Client: My target is a cyclic nucleotide-binding protein from Cyanophyceae: MLNPVVTIEIFQKQAEPQIYTAGQIIFAEGQPGDFMFGIITGEINILVNGKVVETITSGDVFGTGVLVSIKNRTYTAIAKTECKLVSLDEKRFLFAVQETPMFALHVIKNYSERLSRLQHMV

The starting antibody Fv is: VH: QVQLVQSGAEVKKPGASVKVSCKASGYTFTDYGINWVRQATGQGLEWMGWMNPNDGKTGYAQKFQGRVTMTRNTSISTAYMELSSLRSEDTAVYYCARNRSPIDELVLGGLAVWGQGTTVTVSS VL: QSVLTQPPSVSAAPGQKVTISCSGSSSPVFAVGVYWYQQLPGTAPKLLIYSNDDRPSGIPDRFSGSKSGTSATLGITGLQTGDEADYYCGTHGINNALDTVFGGGTKLTVL

Where does it sit?

Consultant: It covers target loops around Ala22 to Gln31 and Asn49 to Gly50, strand residues including Leu47, Lys51, Val52 and Ile78, and nearby Lys80. I mark antibody residues HC or LC, for heavy or light chain, and number each chain sequentially; unmarked residues are the target's. Every structure and binding outcome here is computed, not measured.

Client: Verdict on LC A97P?

Consultant: Detrimental, by prediction. LC Ala97, in CDR-L3, rests against Ile78 and makes a backbone-to-backbone hydrogen bond with Gly23. Proline lacks an amide hydrogen and restricts the backbone, so it may disrupt that pairing, though the mutant has no reliable pose to inspect. The start remains the incumbent.

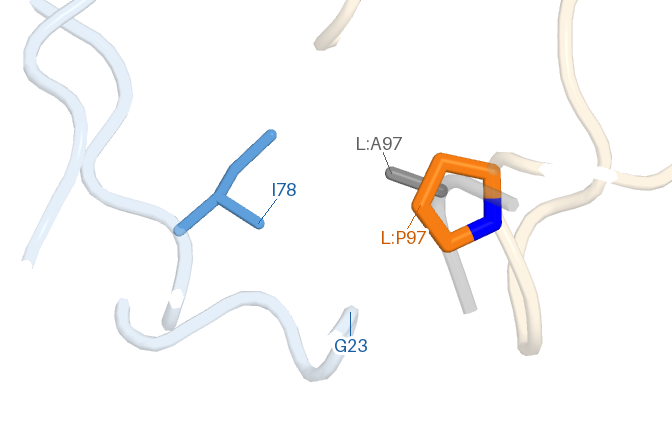
LC A97P beside Gly23 and Ile78, with the old side chain gray, the new one orange and target residues blue. Throughout, dashed lines are the polar contacts of just the one model drawn; a bond that most other predictions lack is treated as absent in the text.

Client: Is LC G93F/L98R expected to keep, gain or lose binding?

Consultant: Likely to lose a great deal. In the incumbent's CDR-L3, LC Gly93 only grazes Ile25, and LC Leu98 grazes Ala22. The mutant cannot be placed with confidence. A ring replacing glycine could crowd the loop, or the new charge could be unwelcome, but the effects are inseparable. Neither change stays.

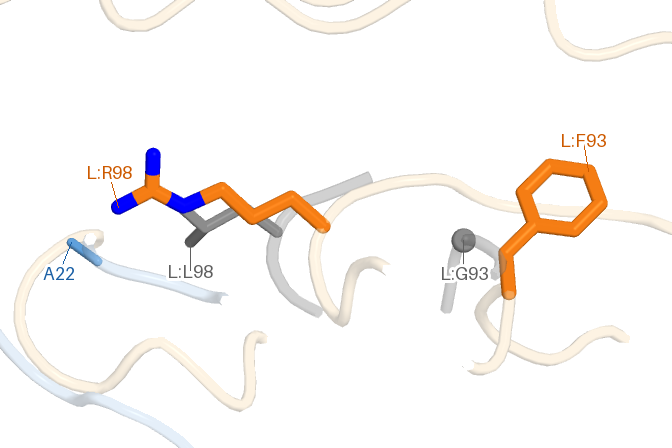
LC G93F/L98R, shown with Ala22.

Client: If I leave HC P102E/LC N96S off the panel, do I miss a better binder?

Consultant: No, it is predicted to bind about the same. HC position 102, in CDR-H3, has no stable target contact with either residue. LC Asn96 hydrogen-bonds to the Ala22 backbone and lies against Gly23, whereas the shorter serine merely brushes Gly23, Gln24 and Ile25. New packing of LC Pro28 with Gln31 and LC Leu98 with Gly23 may compensate. The incumbent stands.

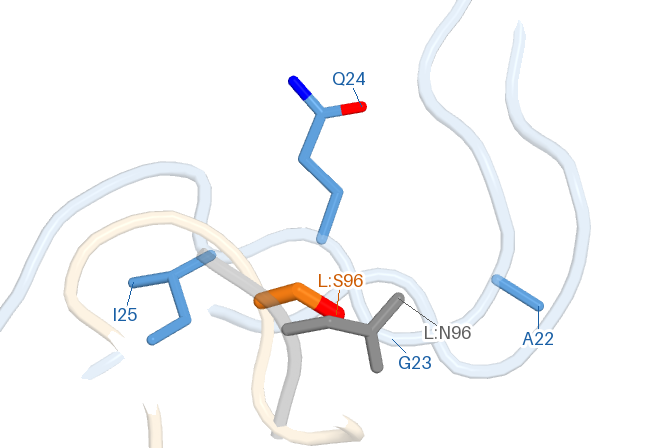
LC N96S near Ala22, Gly23, Gln24 and Ile25.

Client: Does binding get worse or better with LC N52Y/A97M?

Consultant: Far worse, the prediction says. LC Asn52, in CDR-L2, hydrogen-bonds to both the backbone and side chain of Asn49, which tyrosine would struggle to reproduce. Methionine may also be too long for the spot LC Ala97 fills by Gly23 and Ile78. With no trustworthy pose, either explanation is conjecture. We keep the incumbent.

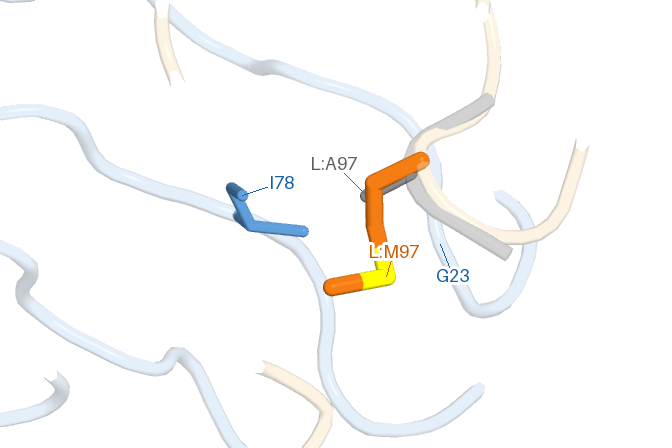
LC A97M next to Gly23 and Ile78.

Client: What happens if we go with HC L106M/LC N96T?

Consultant: Predicted binding improves. HC Leu106, in CDR-H3, leans on Lys80 alone, while the flexible methionine also reaches Ala22 and Gly23. LC Thr96 hydrogen-bonds to the backbone of Gly23, where asparagine uses that of Ala22. Either change could improve the fit around this target loop, and the pair becomes the incumbent.

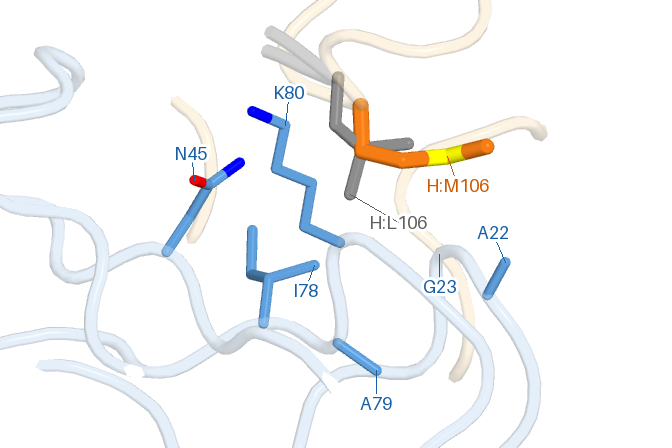
HC L106M among target residues including Ala22, Gly23 and Lys80.

Client: Your verdict on HC M106I/LC S27L?

Consultant: Beneficial, as modelled. HC Ile106 retains contact with Ala22, Gly23 and Lys80. In CDR-L1, LC Leu27 covers Gly30 as well as the Gln31 that serine touches. Elsewhere, LC Asp53 gains a hydrogen bond to Asn49 and LC Ala97 settles against Gly23, while LC Asn95 loses a backbone bond to Ile25. Leucine's larger nonpolar surface plausibly helps, but neither change can claim the credit alone. Both carry forward.

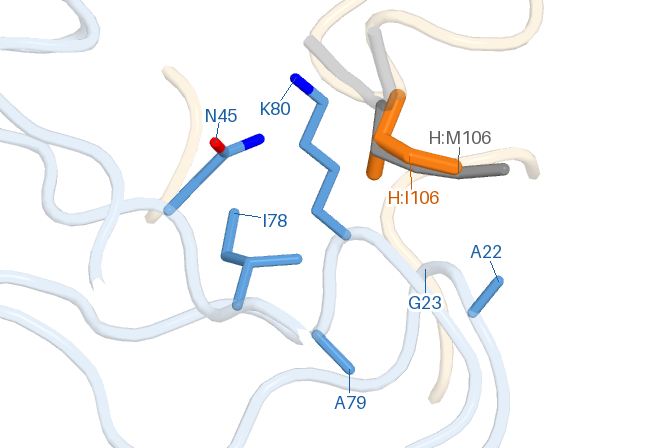
HC M106I with nearby Ala22, Gly23 and Lys80.

Client: Should I expect LC A31L to keep, gain or lose binding?

Consultant: Expect a large loss. Like alanine, leucine at this CDR-L1 position touches Ile25 and Ala28 and bonds through its backbone to Thr76. The differences lie around it: LC Leu27 leaves Gly30 and Gln31, and LC His92 leaves Ile25. Meanwhile LC Pro28 meets Gln31, and LC Val32 and LC Asn95 engage Ile25. I infer that the extra bulk shifts the loops into a poorer arrangement. Alanine stays.

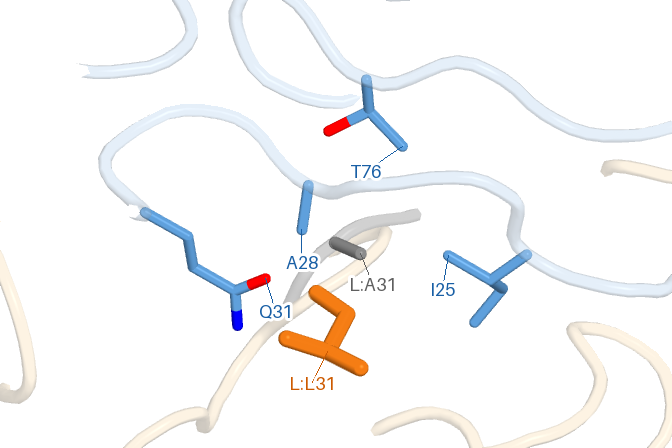
LC A31L amid Ile25, Ala28, Gln31 and Thr76.

Client: If I leave out LC A97V, do I miss a better binder?

Consultant: Yes, keep it; it is predicted to bind better. Valine preserves the backbone bond to Gly23 and the packing against Gly23 and Ile78, and adds Ile25. Its compact, branched side chain seems to suit those two hydrophobic isoleucines. LC Pro28 also reaches Ile25, although HC Ile106 lets go of Ala22 and Gly23, and LC Ala31 loses its bond to Thr76. This mutant is the new incumbent.

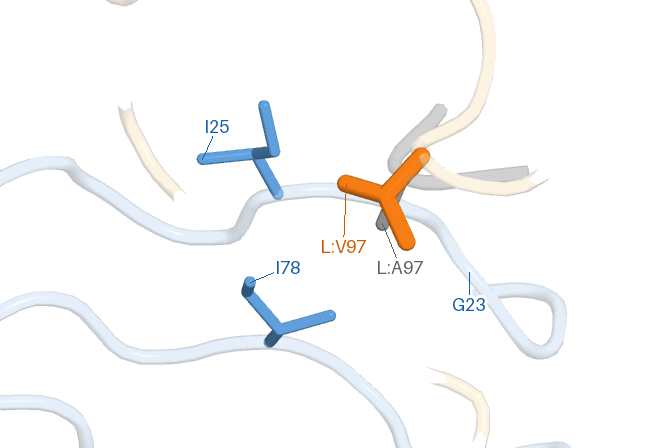
LC A97V beside Gly23, Ile25 and Ile78.

Client: Is binding worse or better with HC I106A?

Consultant: Worse, by prediction. Alanine still touches Lys80, but presumably covers less of its long hydrocarbon stem than isoleucine does. The light chain adjusts too: LC Ala31 trades Ile25 for the Thr76 bond, LC Val32 meets Ile78, and LC Asp53 loses its bond to Asn49. We retain isoleucine.

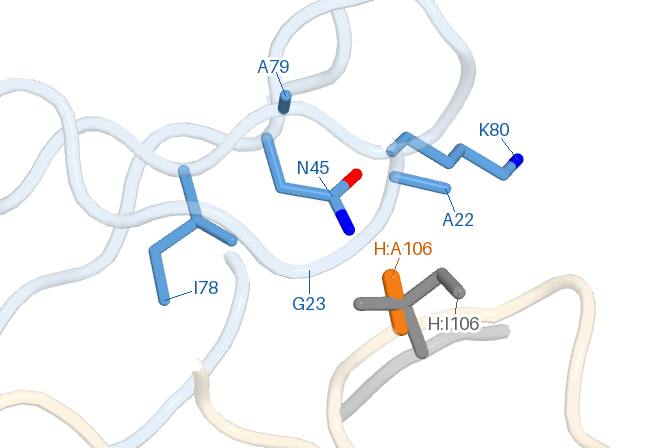
HC I106A, with Ala22, Gly23 and Lys80 among the residues shown.

Client: What happens to binding with LC L27S/V97P?

Consultant: It is computed to get much weaker. LC Ser27 hydrogen-bonds to Gln31 but gives up leucine's packing on Gly30 and Gln31. LC Pro97 still touches Gly23 and Ile78, yet lacks the backbone bond and the Ile25 contact. LC Pro28 and LC Ala31 also leave Ile25, and restored contacts with Ala22, Gly23 and Thr76 apparently cannot compensate. This fits the earlier proline result, though serine may contribute. The incumbent holds.

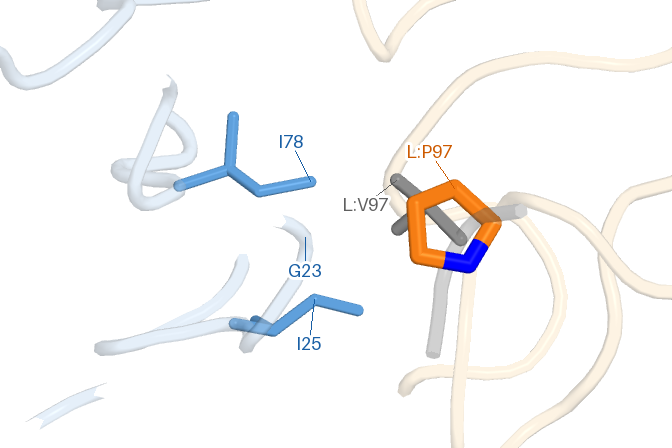
LC V97P alongside Gly23, Ile25 and Ile78.

Client: Verdict on LC G33Y/S51K?

Consultant: Strongly detrimental, as predicted. LC Gly33 skims Gly50, while LC Ser51 hydrogen-bonds to the Gly50 backbone and, through its own backbone, to Lys51. Large side chains may not fit so close to this turn, and lysine would bring positive charge near Lys51. No dependable pose is available to confirm either idea. Neither change is adopted.

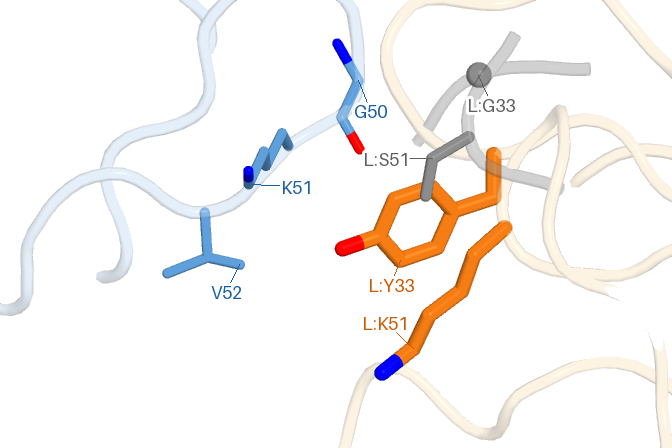
LC G33Y/S51K near Gly50, Lys51 and Val52.

Client: Would LC D53N keep, gain or lose binding?

Consultant: It is expected to keep it. LC Asp53 forms a salt bridge with Lys51 and a hydrogen bond with Asn49; the neutral asparagine instead hydrogen-bonds to Lys51. LC Asp54 still pairs with that lysine, which may explain why one charge is dispensable. The incumbent keeps its aspartate.

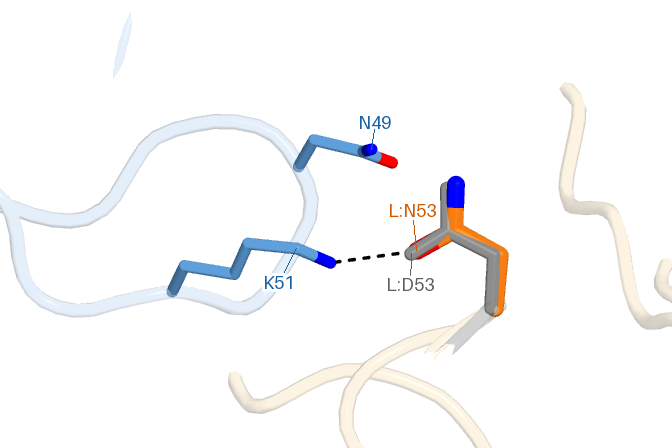
LC D53N with Asn49 and Lys51.

Client: Would skipping HC D104E mean missing a better binder?

Consultant: No, predicted binding is about the same. In the incumbent, HC Asp104 of CDR-H3 has only glancing contact with Lys80. Glutamate carries the same charge and, despite its longer reach, engages it no further. The incumbent is unchanged.

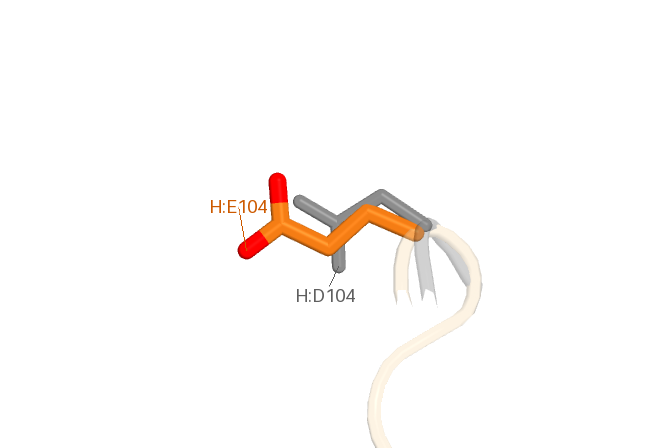
HC D104E, with no target residue close enough to be drawn.

Client: Does HC I106Y/LC A31Q make binding worse or better?

Consultant: Much worse, as modelled. HC Tyr106 adds Ala22 and Gly23 to the Lys80 contact. LC Gln31 exchanges alanine's Ile25 contact for Ala28 and Glu29, and bonds through its backbone to Thr76. LC Val32 gains Ile78 and LC Asn95 bonds to Ile25, but LC Pro28 leaves Ile25, and LC Leu27 loses the target's Gly30 and Gln31. That echoes LC A31L and suggests crowding at LC position 31, although tyrosine could share the blame. Neither change stays.

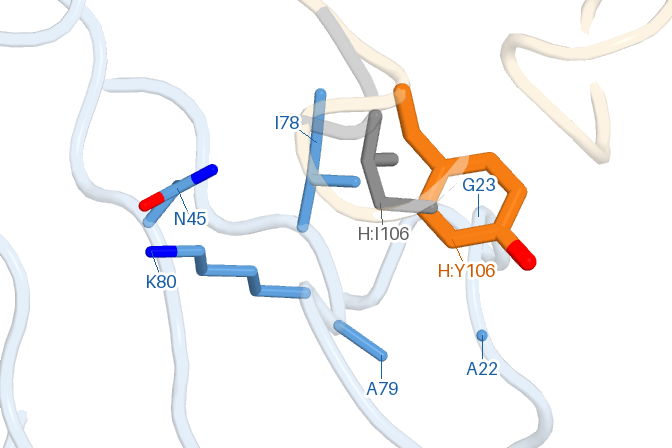
HC I106Y in the neighborhood of Ala22, Gly23 and Lys80.

Client: Which design comes out best overall?

Consultant: The incumbent carrying HC L106I and LC S27L/N96T/A97V, which has a confidently modelled interface and is predicted to bind far better than the start: VH: QVQLVQSGAEVKKPGASVKVSCKASGYTFTDYGINWVRQATGQGLEWMGWMNPNDGKTGYAQKFQGRVTMTRNTSISTAYMELSSLRSEDTAVYYCARNRSPIDEIVLGGLAVWGQGTTVTVSS VL: QSVLTQPPSVSAAPGQKVTISCSGSSLPVFAVGVYWYQQLPGTAPKLLIYSNDDRPSGIPDRFSGSKSGTSATLGITGLQTGDEADYYCGTHGINTVLDTVFGGGTKLTVL

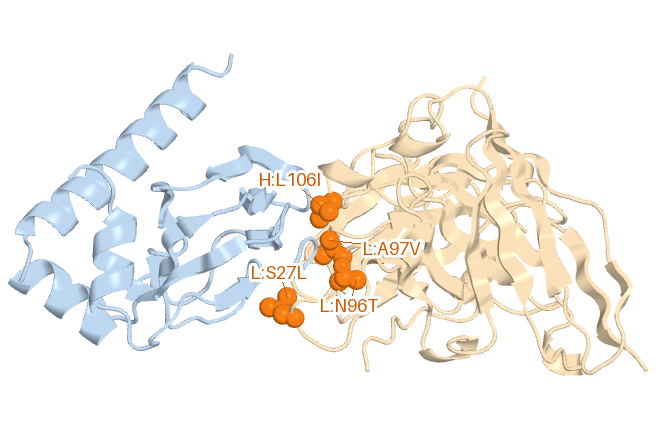
The whole final complex, with the target pale blue, the binder pale orange and side chains that differ from the start as orange spheres.

Client: So what does this target want from a binder?

Consultant: The predictions favor nonpolar side chains sized to their sites. The clearest case is LC Val97, which contacts Ile25 and Ile78 while pairing its backbone with Gly23. HC position 106 prefers isoleucine to alanine against Lys80, and LC position 31 does best with small alanine beside Ile25. LC Leu27 and LC Thr96 belong to improved mutants, though neither is assessed alone. HC Val107 on Leu47 and Val52, LC Pro28 on Ile25, and the HC Glu105 backbone bond to Asn45 also support the interface, but no mutant varies them.

Around Asn49 to Lys51, the favored partners are polar: LC Ser51 and LC Asn52 for hydrogen bonds, and LC Asp53 and LC Asp54 for charge, with asparagine tolerated at LC position 53. The changes at HC positions 102 and 104 show no benefit. The predictions argue against proline at LC position 97, bulk at LC position 31 and, more tentatively because the changes come in pairs, large residues at LC positions 33, 51, 52 and 93.